Engineer: The target is a YbeD family protein from an unclassified Mesosutterella.

Target sequence: MKEENQRRQVLVFPCPFTIKVVGIKRESLFDEINSCVLELCPEYSPEKTARRLSARGRYESFSVVVQAQSREHLDHLYAKLVKIEGVKFVL

Starting nanobody, numbered sequentially: EVQLVESGGGLVQAGGSLRLFCAASGFTVSDYAMAWLRQAPGKRREWVALITPLGYLNYADSVKDRFTISRDNAKNTVSLQMNSLKPEDTAIYFCARLYDPEVDLWGQGTQVTVSS

Predicted starting complex, target first:
């Protein structure tokens, strides 16, 4: 869901774009994120995704790099990623 | 100096509405993910709502469809419209700036009290 009339960042598509996914740490979360991203981004390379644990290990963040084809492509990615079980927010 | 200042809190009857404001200085709000969090007495601070630089919105399930986060780039502010308020929404509400992916700047908070 987009907020109307917000000032947009200037992006020239296609471009590399980093999406940050933050969720509760669980064993299958990375695989679920990767499956979701691969559906929309066939050239995505999971091995390049940086992973960082929170200080107490309760949360994990994933810096997913994709080749964004359009704003609509990013909209679709965000909508799908936010629905994954255990994901708290997508940046 | 970078700073976040919240306002708009107060006492409201259940079912009522309230709008919180967060004024930012020293940086541009649209360059960061900005969030509202809240903390009820004796409870952990929890995420409420978040807006990304591109304008994507994230909401906690407990507030979805009742609260709306928005950003006014001309005034360099973030706001939280809270409708259909419930006693369990009683908390101190904090504005926050995120940097990868942790909060790196907090406001002092504004109290919201919802009476039944």
């Amino acid at each position: 869901m987009k907020e109307e009339n917000q000032r947009r960042q200037v992006l020239v598509f296609p471009c590399p774009f980093t999406i940050k996914v933050v969720g509760i740490k669980r064993e299958s979360l990375f695989d679920e994120i990767n499956s979701c991203v691969l559906e929309l981004c066939p050239e995505y390379s999971p091995e390049k995704t940086a992973r960082r644990l929170s200080a107490r290990g309760r949360y994990e963040s994933f810096s997913v790099v994709v080749q964004a084809q359009s704003r609509e492509h990013l909209d679709h990615l965000y909508a799908k990623l936010v629905k994954i079980e255990g994901v708290k927010f997508v940046l | 100096e970078v700073q976040l200042v919240e306002s708009g809190g107060g006492l409201v009857q259940a079912g009522g509405s309230l709008r919180l404001f967060c004024a930012a200085s020293g940086f541009t709000v649209s360059d960061y993910a900005m969030a509202w969090l809240r903390q009820a007495p004796g409870k952990r601070r929890e995420w409420v709502a978040l807006i990304t630089p591109l304008g994507y919105l994230n909401y906690a399930d407990s507030v979805k469809d009742r609260f709306t986060i928005s950003r006014d780039n001309a005034k360099n502010t973030v706001s939280l419209q809270m409708n259909s308020l419930k006693p369990e929404d009683t908390a101190i509400y904090f504005c926050a700036r995120l940097y990868d992916p942790e909060v790196d700047l907090w406001g002092q908070g504004t109290q919201v009290t919802v009476s039944s």

All structures and binding outcomes here are computed predictions, not measurements.

What does Thr52→Asn/Pro101→Asp do to the binder?

Analyst: Thr52 in CDR2 rests on target Leu91, and Pro101 in CDR3 on target Ser61. The pair is computed to be favorable and becomes the baseline. In a shifted pose, Asn52 still meets Leu91, while Asp101 packs against target Lys20 and Val22, hydrogen-bonds to Ser61 and forms a salt bridge with target Arg52. An acid plausibly suits this basic patch, though neither replacement is tested alone.

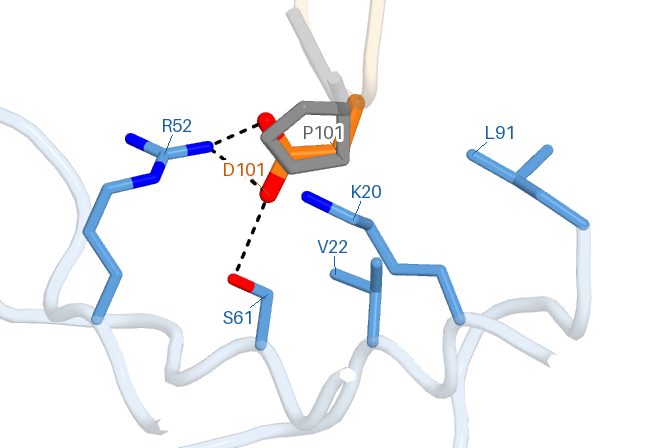
Pro101→Asp near target Lys20, Arg52 and Ser61, with the old side chain gray, the new one orange and target residues blue. Throughout, dashed lines are the polar contacts of just the one model drawn; the text follows the consensus of the predictions, so the two can differ.

Engineer: And Asp31→Glu, in CDR1?

Analyst: Asp31 has no steady target contact. The calculation is essentially indifferent, so the baseline stays. Glu31 finds no lasting partner either.

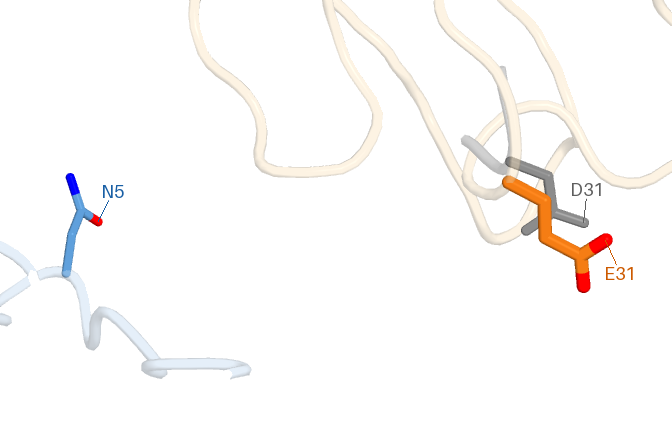
Asp31→Glu, with target Asn5.

Engineer: What about Pro53→Ala, in CDR2?

Analyst: Pro53 only grazes target Gln9. The variant is computed to be about neutral and is not kept. Ala53 loses that touch, which apparently matters little.

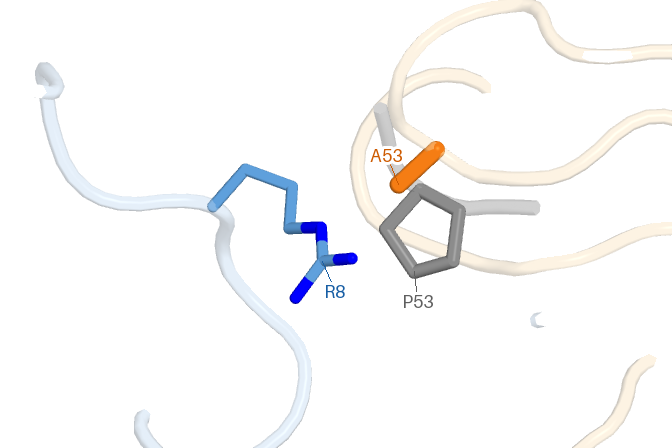
Pro53→Ala, with target Arg8.

Engineer: How does Asp31→Ser/Leu54→Trp/Asp100→Gly fare?

Analyst: Asp31 is free, CDR2's Leu54 lies against target Gln9 and Phe17, and CDR3's Asp100 pairs with target Lys20 and Arg52. The calculation disfavors this variant. The pose moves, Ser31 stays free, and Trp54 covers target Leu11 and Phe17, retaining a backbone hydrogen bond to target Arg71. Gly100 cannot form salt bridges, a likely cost.

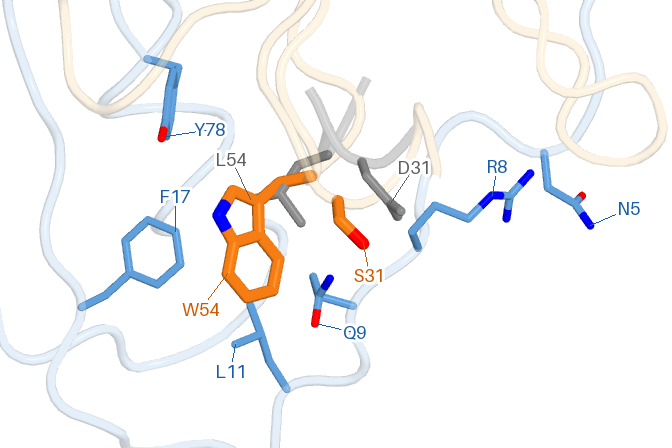
Leu54→Trp and Asp31→Ser, with target Asn5, Gln9, Leu11 and Phe17.

Engineer: What about Asn52→Thr/Asp101→Glu/Glu102→Asp?

Analyst: Asn52 touches target Leu91, and both CDR3 acids pair with target Arg52. This combination is favored by the calculation and is the new baseline. The restored Thr52 keeps Leu91, and Asp102 keeps Arg52. Glu101 holds target Ser61 and bridges to Lys20 as well as Arg52. Its longer reach may explain the gain, but it is not isolated.

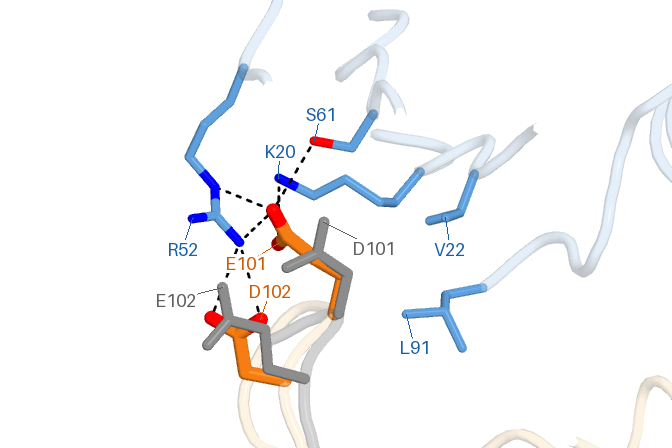
Asp101→Glu and Glu102→Asp, with target Lys20, Arg52 and Ser61.

Engineer: And Ala33→Tyr/Leu54→Tyr/Tyr56→Trp?

Analyst: CDR1's Ala33 brushes target Leu91, and Leu54 sits on target Phe17. CDR2's Tyr56 lies along a target helix at Leu74, Asp75 and Tyr78, hydrogen-bonding to Arg71 and Asp75. The variant is computed to be unfavorable. Tyr33 packs on Leu91 and Tyr54 extends to target Arg8 and Leu11, but Trp56 bonds only to Asp75. The added bulk may drive the accompanying shift, in which Thr52 loses Leu91 and Asp102 its salt bridge.

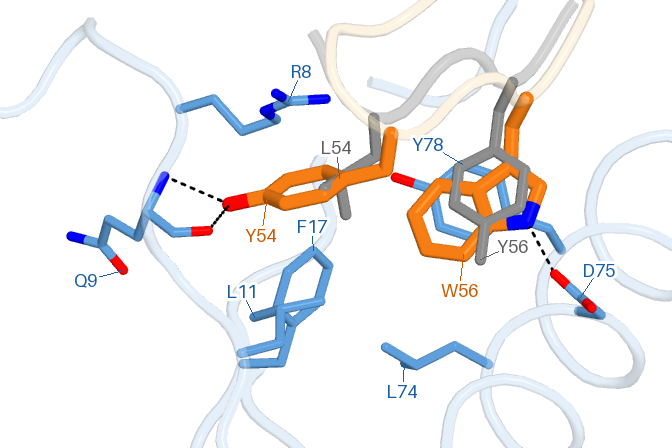
Tyr56→Trp and Leu54→Tyr, with target Leu11, Phe17, Asp75 and Tyr78.

Engineer: What comes of Ser30→Phe/Tyr56→Ile/Glu101→Asp?

Analyst: CDR1's Ser30 has no steady partner, Tyr56 bonds to the target helix, and Glu101 bridges target Lys20 and Arg52. The calculation strongly disfavors the set. Phe30 merely skims the target, Ile56 packs on the helix without hydrogen bonds, and Asp101 lacks the salt bridges. Since an earlier favored variant carries Asp101, losing the tyrosine is the stronger suspect.

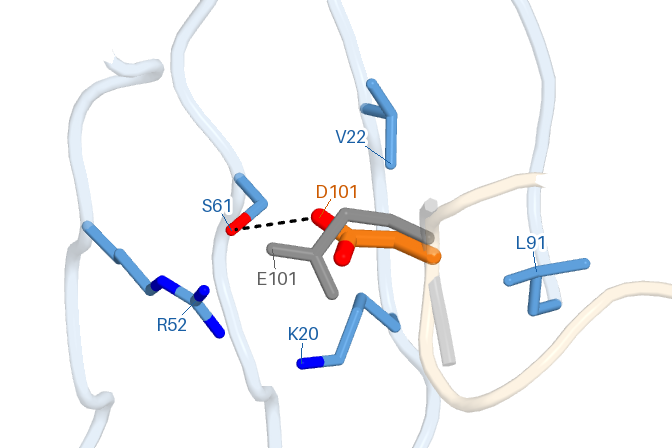
Glu101→Asp, with target Lys20, Val22, Arg52 and Ser61.

Engineer: And Leu54→Ile/Leu98→Lys?

Analyst: Leu54 contacts target Phe17 and Arg71, while CDR3's Leu98 rests on target Phe89 and Leu91. This is computed to be highly unfavorable. No reliable binding arrangement emerges, so contacts cannot explain it, though lysine would bring charge onto a hydrophobic surface.

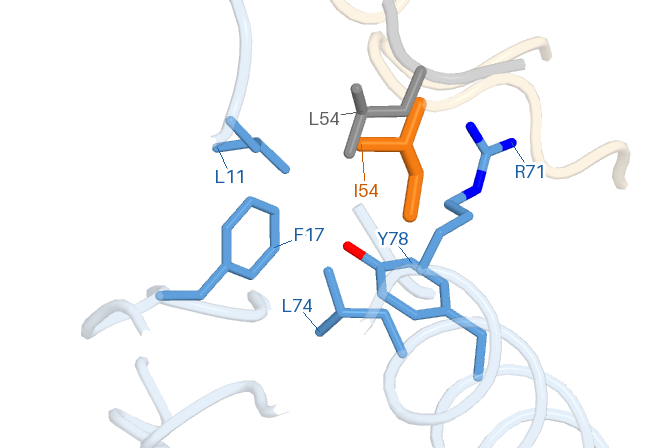
Leu54→Ile, with target Leu11, Phe17 and Arg71.

Engineer: How about Tyr56→Leu/Asn58→Leu/Asp100→Glu?

Analyst: Tyr56 holds the target helix, CDR2's Asn58 touches target Phe89 and bonds to the Val90 backbone, and Asp100 pairs with target Lys20. The variant is heavily disfavored by the calculation, and its placement is uncertain. Leucine side chains cannot hydrogen-bond, which may matter at both positions.

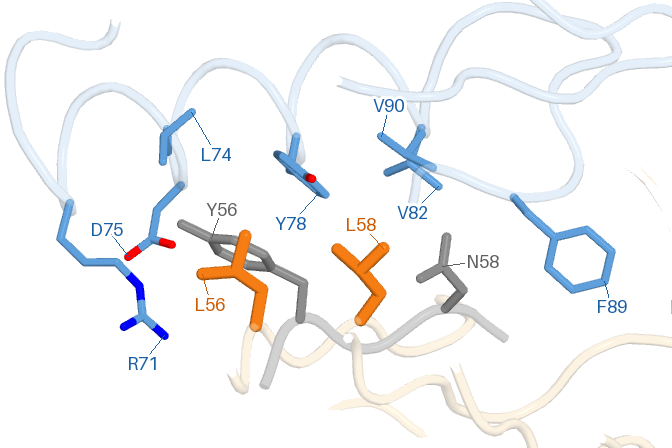
Tyr56→Leu and Asn58→Leu, with target Arg71, Asp75, Phe89 and Val90.

Engineer: What does Ser30→Thr/Leu50→Gly/Leu54→Met do?

Analyst: Ser30 is free, CDR2's Leu50 covers target Phe89 and Leu91, and Leu54 meets target Phe17 and Arg71. These replacements are computed to be very unfavorable. Thr30 stays free, Gly50 hardly reaches Phe89, and Met54 packs without the backbone bond to Arg71. The binder shifts, loosening Glu101 from target Ser61 and Asp102 from target Arg52. Removing the side chain at 50 probably leaves a hydrophobic gap.

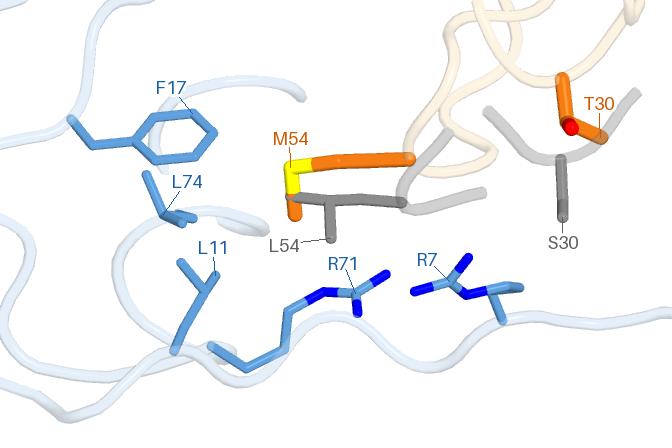
Leu54→Met and Ser30→Thr, with target Arg7, Leu11, Phe17 and Arg71.

Engineer: And Thr28→Ser/Leu50→Arg/Tyr56→Leu?

Analyst: CDR1's Thr28 has no steady contact, whereas Leu50 lies on target Phe89 and Leu91, and Tyr56 on the helix. The calculation disfavors this by a wide margin and yields no dependable pose. A charge on the hydrophobic patch or the missing tyrosine hydroxyl could be responsible.

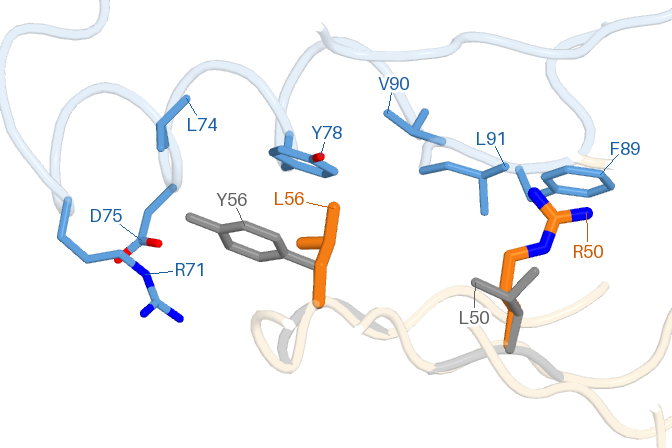
Tyr56→Leu and Leu50→Arg laid onto the earlier design's pose, with target Asp75, Tyr78, Phe89 and Leu91.

Engineer: What about Leu54→Glu/Asp102→Glu?

Analyst: Leu54 meets target Phe17 and Arg71, and Asp102 pairs with target Arg52. The pair is computed to be strongly unfavorable. In a shifted pose, Glu54 stays on Phe17 but loses the Arg71 bond, and Glu102 only grazes Arg52, which Asp100 picks up. Earlier baselines tolerate Glu102, so an acid against the phenyl ring is the likelier problem.

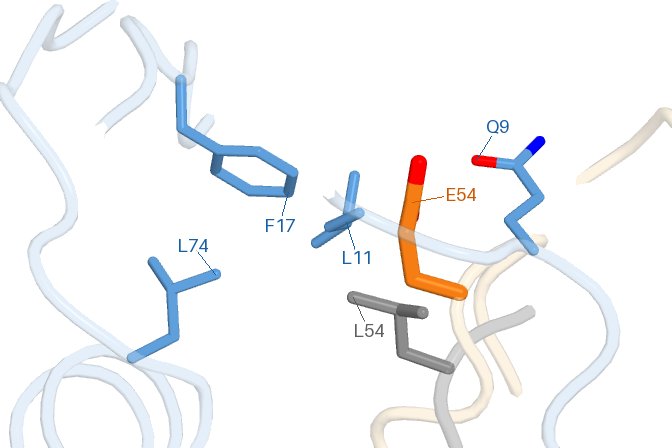
Leu54→Glu, with target Gln9, Leu11, Phe17 and Leu74.

Engineer: And Asn58→Ser alone?

Analyst: Asn58 packs against target Phe89 and Val90 and bonds to the latter's backbone. The calculation favors this replacement, and it joins the baseline. Ser58 keeps the bond and the Phe89 contact but no longer packs on Val90. A smaller polar group may fit more easily, though the contacts alone do not explain the gain.

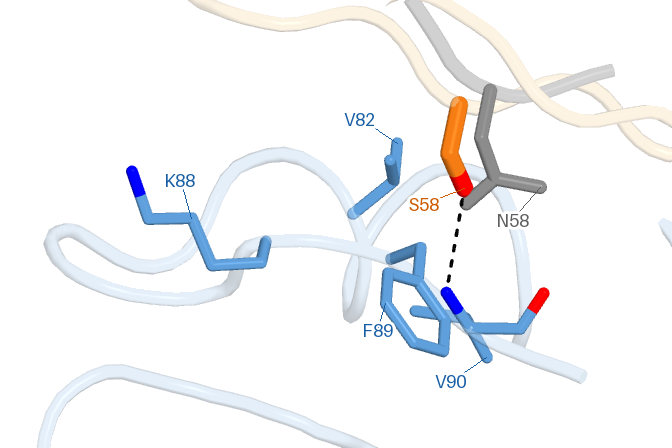
Asn58→Ser, with target Val82, Lys88, Phe89 and Val90.

Engineer: How does Asp31→Ser/Glu101→Trp fare?

Analyst: Asp31 now brushes target Gln6, Arg7 and Gln9, and Glu101 engages target Lys20, Arg52 and Ser61. This variant is computed to be very unfavorable. The pose changes, with Ser31 skimming the target's N-terminus and Trp101 lying on target Val22, Ser54 and Ser61. That packing seemingly cannot replace the lost salt bridges and hydrogen bond.

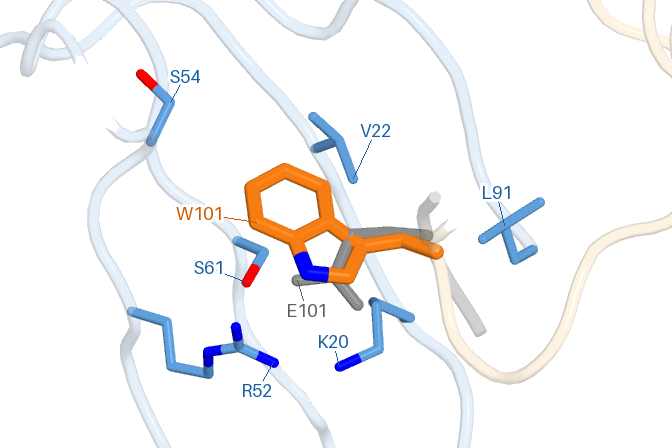
Glu101→Trp, with target Lys20, Val22, Arg52 and Ser61.

Engineer: And Leu50→Val/Leu98→Arg/Glu101→Thr?

Analyst: Both leucines touch target Leu91, Leu50 also meets Phe89, and Glu101 holds the basic patch. The set is strongly disfavored by the calculation. Val50 and Arg98 keep those partners despite a shift, but Thr101 scarcely reaches target Lys20. Losing the acid while adding a positive charge near that patch probably hurts.

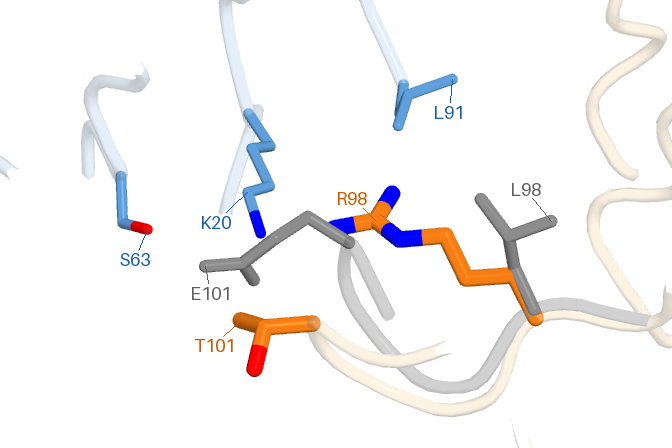
Glu101→Thr and Leu98→Arg, with the old binder laid onto the new pose, near target Lys20, Ser63 and Leu91.

Engineer: What about Asp31→Trp/Thr52→Met/Tyr56→Phe?

Analyst: Asp31 lightly touches the target's N-terminal stretch, Thr52 rests on target Leu91, and Tyr56 bonds to target Arg71 and Asp75. The outcome is computed to be highly unfavorable, with no trustworthy pose. Phenylalanine lacks the bonding hydroxyl, but the two bulkier replacements could also be at fault.

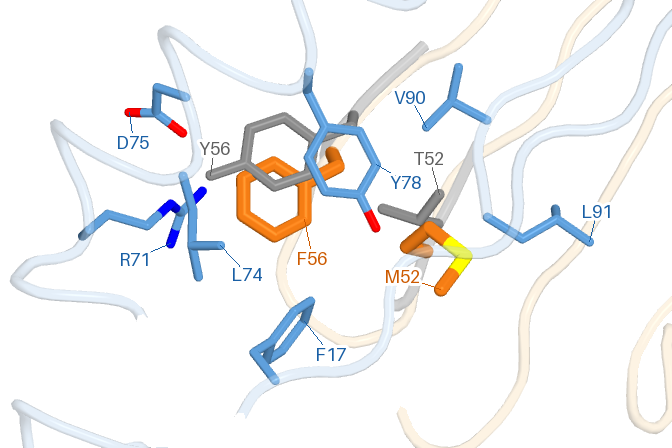
Tyr56→Phe and Thr52→Met, with target Arg71, Asp75, Tyr78 and Leu91.

Engineer: Which design comes out best?

Analyst: The baseline carrying Asn58→Ser/Pro101→Glu/Glu102→Asp relative to the start. It is predicted to bind far better than the starting nanobody, with a confidently modelled interface.

Final sequence: EVQLVESGGGLVQAGGSLRLFCAASGFTVSDYAMAWLRQAPGKRREWVALITPLGYLSYADSVKDRFTISRDNAKNTVSLQMNSLKPEDTAIYFCARLYDEDVDLWGQGTQVTVSS

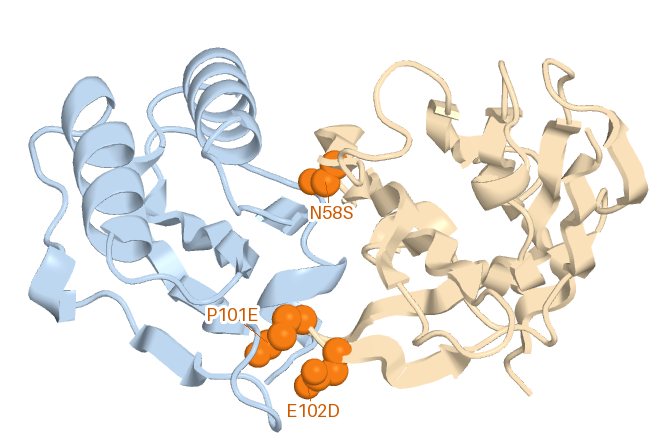
The final complex, target pale blue and binder pale orange, with side chains that differ from the start as orange spheres.

Engineer: So what does this target want from a binder?

Analyst: The predictions favor acids in CDR3 facing target Lys20 and Arg52, especially Glu101, which also bonds to Ser61, supported by Asp100. They favor hydrophobic cover of target Phe89 and Leu91 by the binder's framework Trp47, Leu50 and Leu98, with Thr52 alongside. In CDR2, they prefer Leu54 on target Phe17, Tyr56 packing and hydrogen-bonding along the helix at Arg71 and Asp75, and a small polar Ser58 at the Val90 backbone. Binder positions 31 and 53 tolerate the modest changes tried alone.

The predictions argue against removing the acids at 100 or 101, placing charges at 50, 54 or 98, emptying position 50, crowding CDR2 with larger rings, or replacing Tyr56. Those warnings are inferences, since each rests on variants with several replacements.